# Designing an antibody Fv against the copper chaperone CopZ

Target, CopZ from the Bacteroidota/Chlorobiota group: MLTIIKSEKRVQVWVFKTNIRFKKDLLLIAPLLNRTSAILNWNVDRGDVDKVLRIESLHLQAQQIIDLVQQAGYHCEELPD

Starting Fv, numbered sequentially along each chain: VH: QVQLQESGAEVMKPGASVKISCKATGYDFLIYATEWMKQRPGGGLEYIGEIKPYNLRTYYNEKFKGKATFTADTSSNTAYMQLSSLTSEDSAVYYCARKLSVIDYWGQGTTLTVSS VL: DIELTQSPATLSVTPGDSVSLSCRASQSIFFYLHWYQQKSHEPPRLLIKYISTLQSGIPSRFSGSGSGTDFTLSINSVETEDFGMYFCGQNYTKPITFGGGTKLEIK

This is the structural model for those sequences.
């Protein structure tokens, strides 16, 4: 029981390679990410060759985030680092 | 199996308050927001609002501010909606549902009848 | 609030017919349009999310199309279990809103 409470408070950071490149892509994806439960913060480094999406969340699995981004029509894969 | 189990039907007098429960099983209650909807006879669906159990933040549709109040008990994986100052206009079926990004699973509904 | 207008209000069809249901938004909602089915005495269930993505377990005879403000749910060869109410819903802006529904009934 104590372990469950401890794990429920941990903020996780996930990074993904994407093809979110243009401002119009951000306008399309932003409502999805902003309204997804348990996503605390996010950003996209469009200057990076990998268009890195960074997500701060609690309790989300990487695959759940990948599924969301792919549903918006964008490539999304977890970076190995 | 994903399940949202709502509390049973209620018959209430005008002016009373009622609290509807929504127990989540088969998924991580903290990840998914719990959404609340109203469906009156005639079939139309109205969105009441949501609670995010992770941080207990709420959103209320302006139409329901002062009418509905959301709470959650993370130890029992249960969300609650209280409806206050009941009138006949509150007679409806009330649904809870879960949402990660889209509402995907709904409770069975709680029928509320408000009559004198 | 974004208004969703569904048409027609009622479709009367024979099993085997193919049908299309319309949903129109009062302003652009991009791809944030979802379709729900509600049979008698049941809660709604999600059929299609984000215009065209079938929810797991939904038969391929259901499909969605459209963009922006005009959206269509299509059922290719209606089966007897498909009769009931169909709602579109949007979550582009809060509050979430639903269309008034289309009743699919047996002719």
């Amino acid at each position: 029981m104590l372990t469950i409470i401890k794990s429920e408070k941990r903020v996780q950071v996930w990074v993904f390679k994407t093809n979110i490149r243009f401002k119009k892509d951000l306008l399309l994806i932003a409502p999805l990410l902003n309204r997804t439960s348990a996503i605390l913060n996010w950003n996209v480094d469009r200057g990076d060759v990998d268009k890195v999406l960074r997500i701060e969340s609690l309790h989300l699995q990487a695959q759940q985030i990948i599924d969301l981004v792919q549903q918006a029509g964008y490539h999304c894969e977890e970076l190995p680092d | 199996q994903v399940q949202l189990q709502e509390s049973g039907a209620e018959v209430m007098k005008p002016g009373a308050s009622v609290k509807i429960s929504c127990k989540a099983t088969g998924y991580d209650f903290l990840i998914y927001a719990t959404e609340w909807m109203k469906q009156r006879p005639g079939g139309g669906l109205e969105y009441i609002g949501e609670i995010k159990p992770y941080n207990l933040r709420t959103y209320y549709n302006e139409k329901f501010k002062g009418k509905a109040t959301f709470t959650a008990d993370t130890s029992s994986n249960t969300a609650y909606m209280q409806l206050s100052s009941l009138t006949s206009e509150d007679s409806a079926v009330y649904y809870c549902a879960r949402k990660l990004s889209v509402i995907d699973y709904w409770g069975q509904g709680t029928t509320l009848t408000v009559s004198s | 609030d974004i208004e969703l207008t569904q048409s027609p209000a009622t479709l009367s069809v024979t099993p085997g017919d193919s049908v299309s249901l319309s949903c129109r938004a009062s302003q652009s909602i991009f791809f944030y349009l979802h379709w729900y089915q509600q049979k008698s005495h049941e809660p709604p269930r999600l059929l299609i999310k984000y215009i065209s993505t079938l929810q797991s377990g939904i038969p391929s005879r259901f499909s969605g199309s459209g963009s922006g403000t005009d959206f269509t749910l299509s059922i290719n060869s209606v089966e007897t279990e498909d009769f009931g109410m169909y709602f579109c819903g949007q979550n582009y802006t809060k509050p979430i809103t639903f269309g008034g529904g289309t009743k699919l009934e047996i002719k």

Every structure and outcome here is a computed prediction, not the result of an assay.

## Light-chain F31→H and K49→L

This candidate is predicted to bind worse than the starting design, which is the first incumbent. Light-chain F31, in CDR-L1, rests against target L28 and A72, while framework K49 only grazes target Q71. The mutant cannot be placed reliably on the target, so its contacts are unknown. Polar histidine may suit that hydrophobic patch poorly, but the two mutations cannot be judged separately.

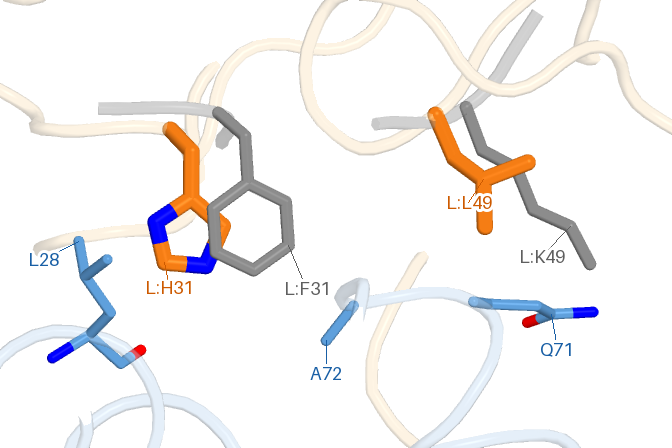
Light-chain F31→H and K49→L with target L28, Q71 and A72, showing old side chains in gray, new ones in orange and target residues in blue. Throughout, dashed lines are the polar contacts of just the one model drawn; some don't hold up in repeat predictions, and the text doesn't count them.

## Heavy-chain I31→F and light-chain K49→R

The pair scores below the incumbent. Heavy-chain I31, in CDR-H1, makes a backbone hydrogen bond to target S37 and lies against target H59 and L60. The candidate's binding mode is uncertain. A phenyl ring could crowd the site and disturb that bond, whereas arginine keeps the charge of the peripheral light-chain K49 and looks the milder change.

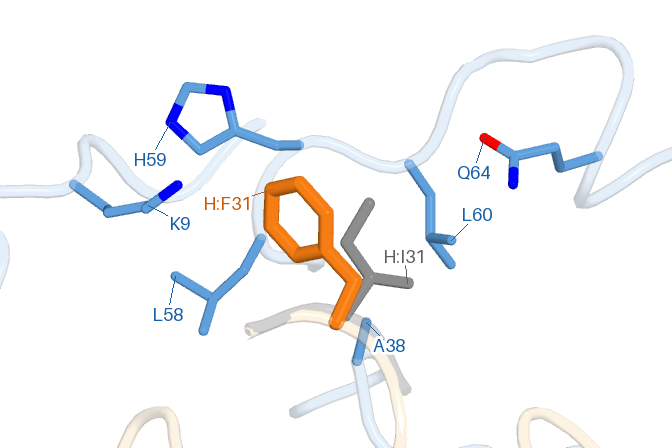
Heavy-chain I31→F with target residues including H59 and L60.

## Light-chain Y92→W

Predicted binding is essentially unchanged, and the incumbent stays. Like the tyrosine, tryptophan at this CDR-L3 position leans on target P31 and makes a backbone hydrogen bond to target R35. Light-chain N91 adds its own backbone hydrogen bond to R35, with no evident benefit. Either aromatic ring seems able to cover the proline.

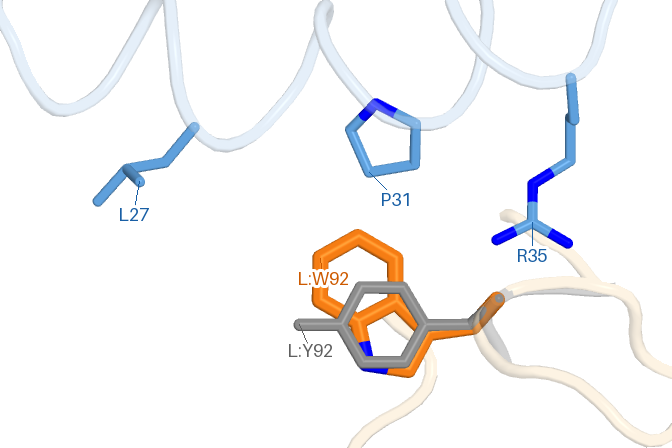
Light-chain Y92→W with target L27, P31 and R35.

## Light-chain K49→R

This candidate scores about level with the incumbent and is not kept. Arginine brushes target Q71 just as lysine does, and heavy-chain L100 picks up contact with target S37. Since this swap is neutral alone, heavy-chain I31→F is the likelier cause of the earlier pair's decline.

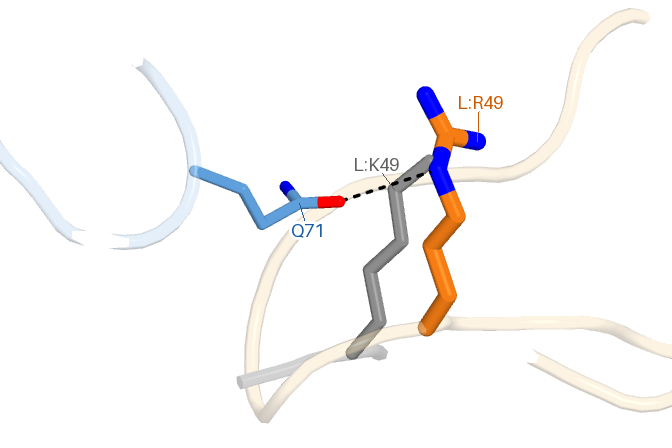
Light-chain K49→R with target Q71.

## Heavy-chain D28→N and A33→V, light-chain Y32→M and Y50→R

Together these mutations are predicted to bind worse. In the incumbent, light-chain Y32 hydrogen-bonds to the backbone of target L28 and L32 and sits against target P31 and L32. Light-chain Y50, in CDR-L2, covers target L32 and Q71. Heavy-chain A33 makes a backbone hydrogen bond to target S37, and heavy-chain D28 skims target H59.

No dependable pose emerges. Arginine may be a poor partner for the target's leucine, and valine may crowd the S37 bond, but neither is tested alone.

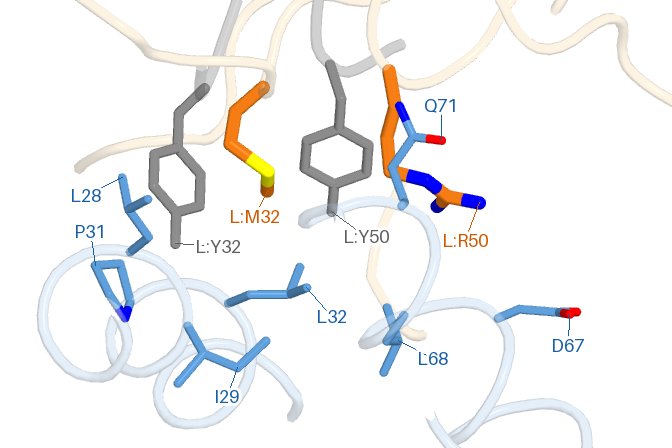
Light-chain Y32→M and Y50→R with target residues including L28, P31, L32 and Q71.

## Heavy-chain S101→G

The candidate scores below the incumbent. Heavy-chain S101, in CDR-H3, touches target L32, T36 and L68 only lightly, and the glycine variant has no trustworthy pose. Such faint contacts hardly explain the result. Glycine may loosen the loop beside heavy-chain L100, whose backbone hydrogen-bonds to that of target S37.

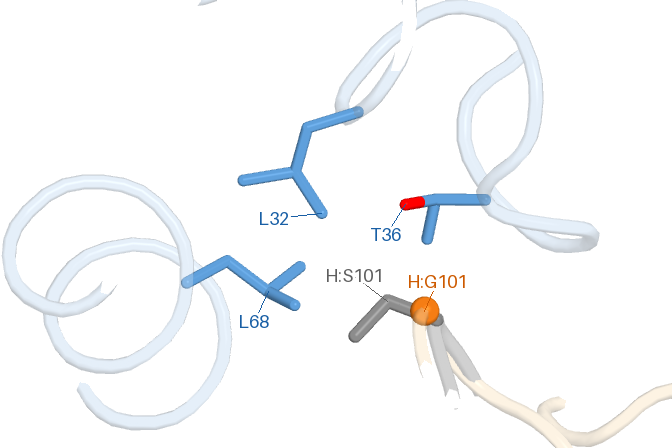
Heavy-chain S101→G with target L32, T36 and L68.

## Heavy-chain L100→H and light-chain F31→Y

Binding is predicted to be worse with this pair. Heavy-chain L100 rests on target T36 besides bonding to the S37 backbone, and light-chain F31 meets target L28 and A72. Where the mutant sits is unclear. Both mutations put polar groups into contacts made by nonpolar side chains, which may cost more in lost solvation than it returns.

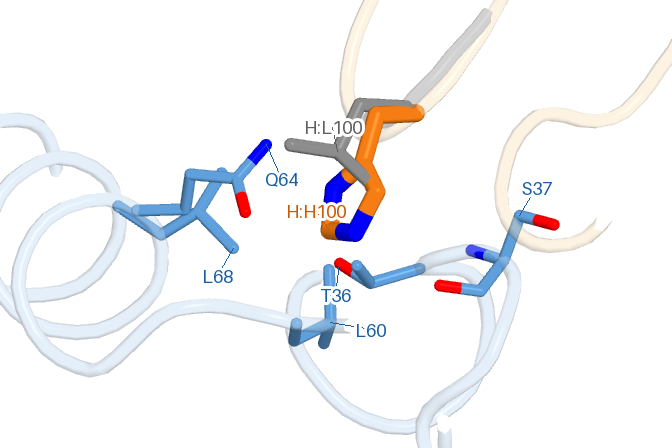
Heavy-chain L100→H, overlaid on the incumbent's pose, with target residues including T36, S37 and L60.

## Heavy-chain Y54→H, K99→F and S101→G, light-chain Y92→N

This combination scores below the incumbent. Heavy-chain Y54, in CDR-H2, lies on target L40 and L58, light-chain Y92 covers target P31, and heavy-chain K99 grazes target R35 and S37. The candidate cannot be positioned with confidence. Histidine and asparagine offer less hydrophobic surface than the tyrosines, though S101→G, already unfavorable alone, could account for the decline.

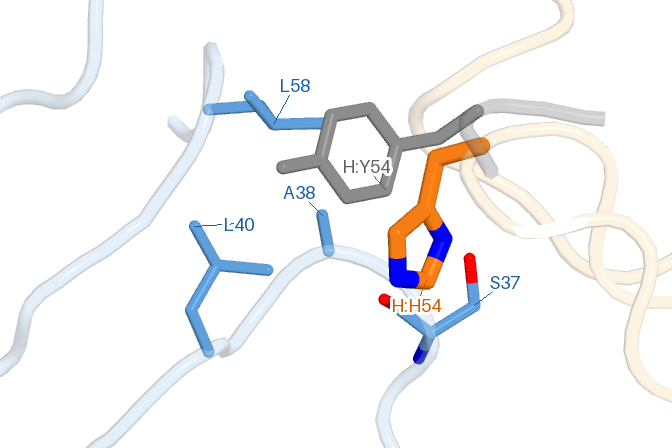
Heavy-chain Y54→H with target S37, A38, L40 and L58.

## Heavy-chain Y32→F and S101→T, light-chain Y92→R and T93→A

The candidate is predicted to bind worse. Three of the original residues make only glancing contacts: heavy-chain Y32 with target S37 and Q64, heavy-chain S101 with target L32, T36 and L68, and light-chain T93 with target R35. The new contacts are unresolved. One suspect is light-chain Y92→R, which removes the ring from target P31 and brings positive charge near R35.

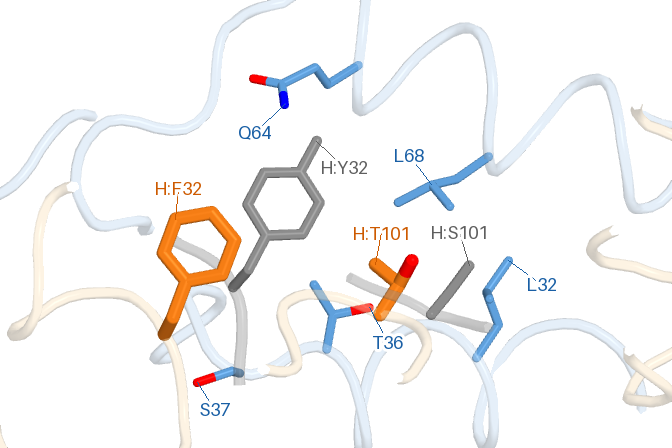
Heavy-chain S101→T and Y32→F with target L32, T36, S37, Q64 and L68.

## Heavy-chain Y54→R, light-chain Y32→M, K49→S and Y50→R

These mutations score below the incumbent. They replace the heavy-chain tyrosine on target L40 and L58, both light-chain tyrosines around target L32, and the lysine near target Q71. The resulting pose is too uncertain to read. Two arginines at leucine-rich sites are a plausible mismatch, although the individual effects are unknown.

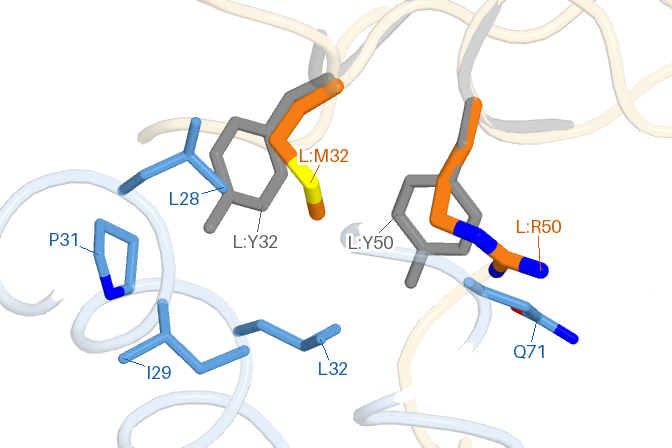
Light-chain Y32→M and Y50→R, overlaid on the incumbent's pose, with target residues including L28, P31, L32 and Q71.

## Light-chain K94→E

This candidate is predicted to bind better and becomes the incumbent. Light-chain K94, in CDR-L3, has no stable contact with the target, whereas the glutamate settles against target R35. Reversing the charge probably replaces repulsion from that arginine with attraction, though the model shows packing and no defined salt bridge.

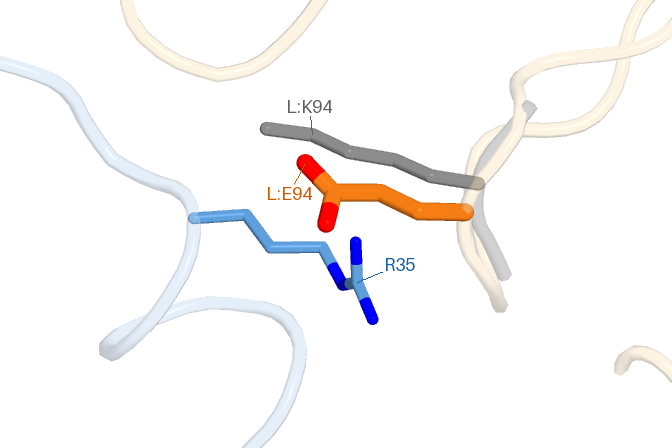
Light-chain K94→E with target R35.

## Heavy-chain S101→G, light-chain F31→R, Y92→E and T93→I

The candidate scores far below the new incumbent. Charged side chains replace the light-chain rings that cover target L28, A72 and P31, and light-chain T93, at the edge of target R35, becomes hydrophobic. No reliable pose is found. Burying charge on nonpolar surface may compound the known drawback of heavy-chain S101→G.

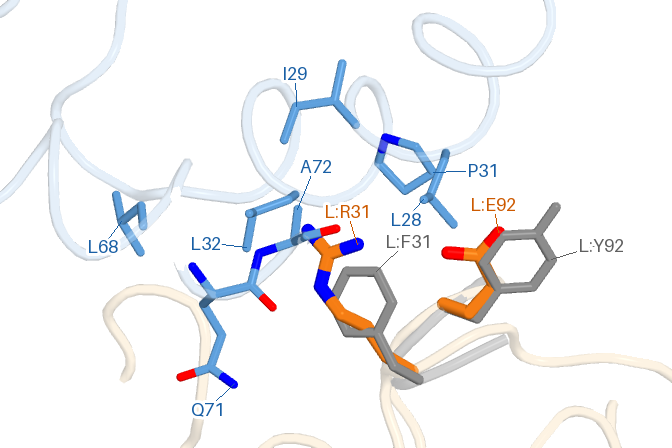
Light-chain F31→R and Y92→E, overlaid on the incumbent's pose, with target residues including L28, P31 and A72.

## Heavy-chain Y54→H, L56→Y and L100→I, light-chain F30→L

This set is predicted to bind much worse. In the incumbent, heavy-chain Y54 spans target A38, L40 and L58. Heavy-chain L100 fits against target T36, S37 and L60 while keeping its backbone bond, and light-chain F30 touches target L28. Heavy-chain L56 has no lasting contact.

The mutant's placement is uncertain. Smaller side chains may cover the target's leucines less well, and isoleucine's branch near the backbone could disturb the bond to target S37.

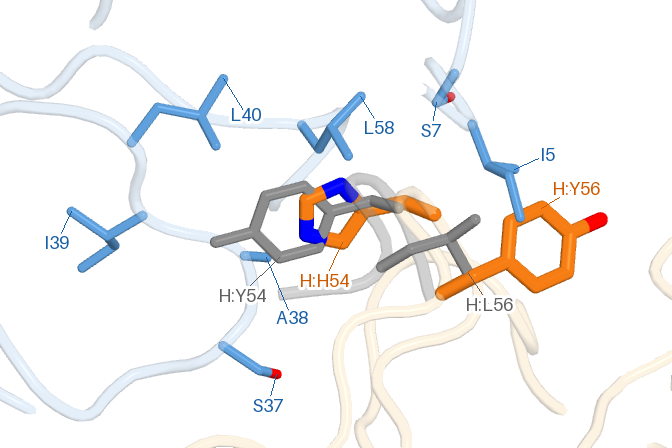
Heavy-chain Y54→H and L56→Y with target residues including A38, L40 and L58.

## Light-chain Y32→P and T93→D

The pair scores far below the incumbent, and its contacts cannot be established. Proline lacks the hydroxyl with which light-chain Y32 reaches the backbone of target L28 and L32. It also constrains the backbone and may distort CDR-L1. Aspartate near target R35 seems chemically reasonable, but its own effect is hidden.

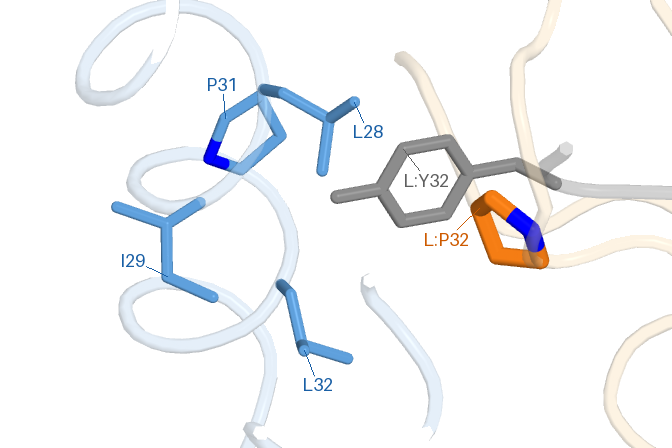
Light-chain Y32→P with target L28, I29, P31 and L32.

## Light-chain F31→I, Y32→V, T53→I and Y92→W

Binding is predicted to be better, and all four mutations join light-chain K94→E in the incumbent. Light-chain I31 meets target Q71, where the phenylalanine met L28 and A72. Light-chain V32 gives up the tyrosine's hydrogen bonds and packing, and only skims target L32. In CDR-L2, light-chain I53 exchanges a hydrogen bond to target Q71 for packing against it.

Light-chain W92 keeps its contacts with target P31 and R35 and now also reaches L28. Light-chain F30 gains target A72, while light-chain Y50 loses target L32. The smaller residues may make room for the neighboring rings, which would explain why tryptophan was neutral by itself. No single mutation can take the credit, but the hydrogen bonds of light-chain Y32 are dispensable in this setting.

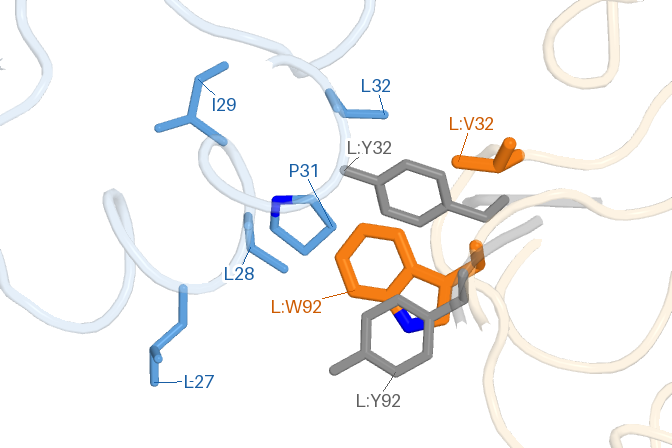
Light-chain Y92→W and Y32→V with target residues including L28, P31 and L32.

## Heavy-chain D28→E and Y32→H

This candidate is predicted to bind far worse. Heavy-chain D28 forms a salt bridge with target R10 in the current incumbent, but glutamate holds no stable contact. Heavy-chain H32 grazes target S37 as the tyrosine does, and heavy-chain I31 gains contact with target A38. The lost bridge is the likeliest cause, suggesting that side-chain length matters here as well as charge.

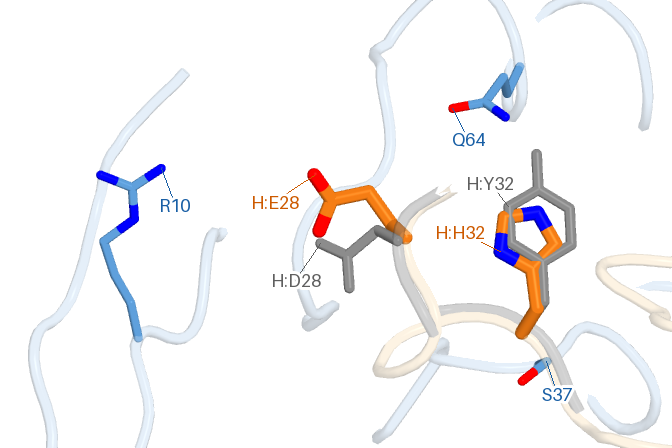
Heavy-chain Y32→H and D28→E with target R10, S37 and Q64.

## Heavy-chain L56→K and light-chain P95→L

The pair scores above the incumbent and is kept. Neither position, in CDR-H2 and CDR-L3 respectively, touches the target consistently before or after, so direct contacts do not explain the gain. Light-chain N91 now rests against target R35, perhaps because removing the proline lets CDR-L3 adjust.

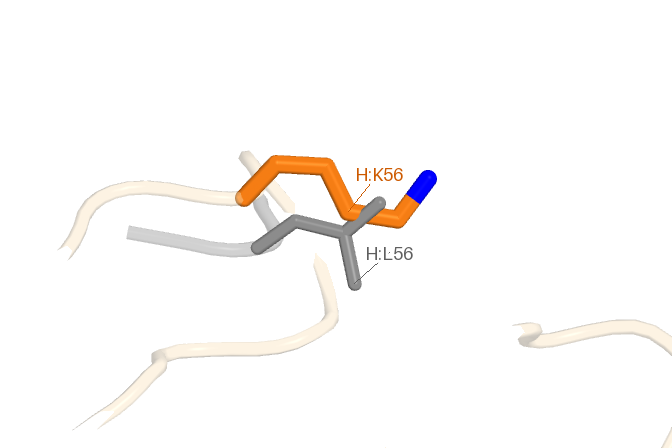
Heavy-chain L56→K, with no target residue close enough to be drawn.

## The resulting design and what CopZ favors

The best design carries heavy-chain L56→K and light-chain F31→I, Y32→V, T53→I, Y92→W, K94→E and P95→L. It is predicted to bind far better than the start, with moderate confidence in the modelled interface.

Final Fv: VH: QVQLQESGAEVMKPGASVKISCKATGYDFLIYATEWMKQRPGGGLEYIGEIKPYNKRTYYNEKFKGKATFTADTSSNTAYMQLSSLTSEDSAVYYCARKLSVIDYWGQGTTLTVSS VL: DIELTQSPATLSVTPGDSVSLSCRASQSIFIVLHWYQQKSHEPPRLLIKYISILQSGIPSRFSGSGSGTDFTLSINSVETEDFGMYFCGQNWTELITFGGGTKLEIK

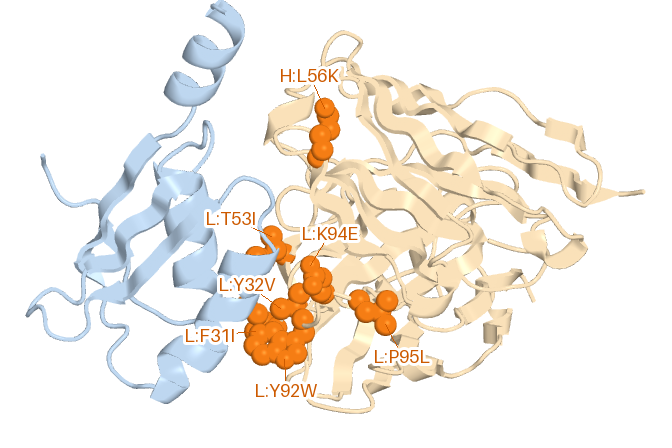
The final complex, with the target in pale blue, the binder in pale orange and side chains that differ from the start as orange spheres.

On the heavy chain, the predictions favor preserving the backbone hydrogen bonds from I31, A33 and L100 to target S37, and keeping serine at 101. Hydrophobic contacts surround this anchor: heavy-chain I31 on target H59, heavy-chain Y54 on target L40 and L58, and heavy-chain L100 on target T36 and L60. Target R10 is met by heavy-chain L30 and by an aspartate at heavy-chain 28.

On the light chain, they favor aromatic F30 and W92 over the target's helical patch of L28, P31, L32 and A72, with a small valine at light-chain 32. Light-chain I31, Y50 and I53 enclose target Q71. Light-chain N91, W92 and T93 engage target R35, the latter two through backbone hydrogen bonds. Glutamate is preferred to lysine at light-chain 94, although its direct contact is not evident in the final model.

The clearest mutation to avoid is glycine at heavy-chain 101. Evidence from combined mutations also weighs against phenylalanine at heavy-chain 31, glutamate at heavy-chain 28, proline at light-chain 32, and charged or more polar side chains facing the target's hydrophobic patches.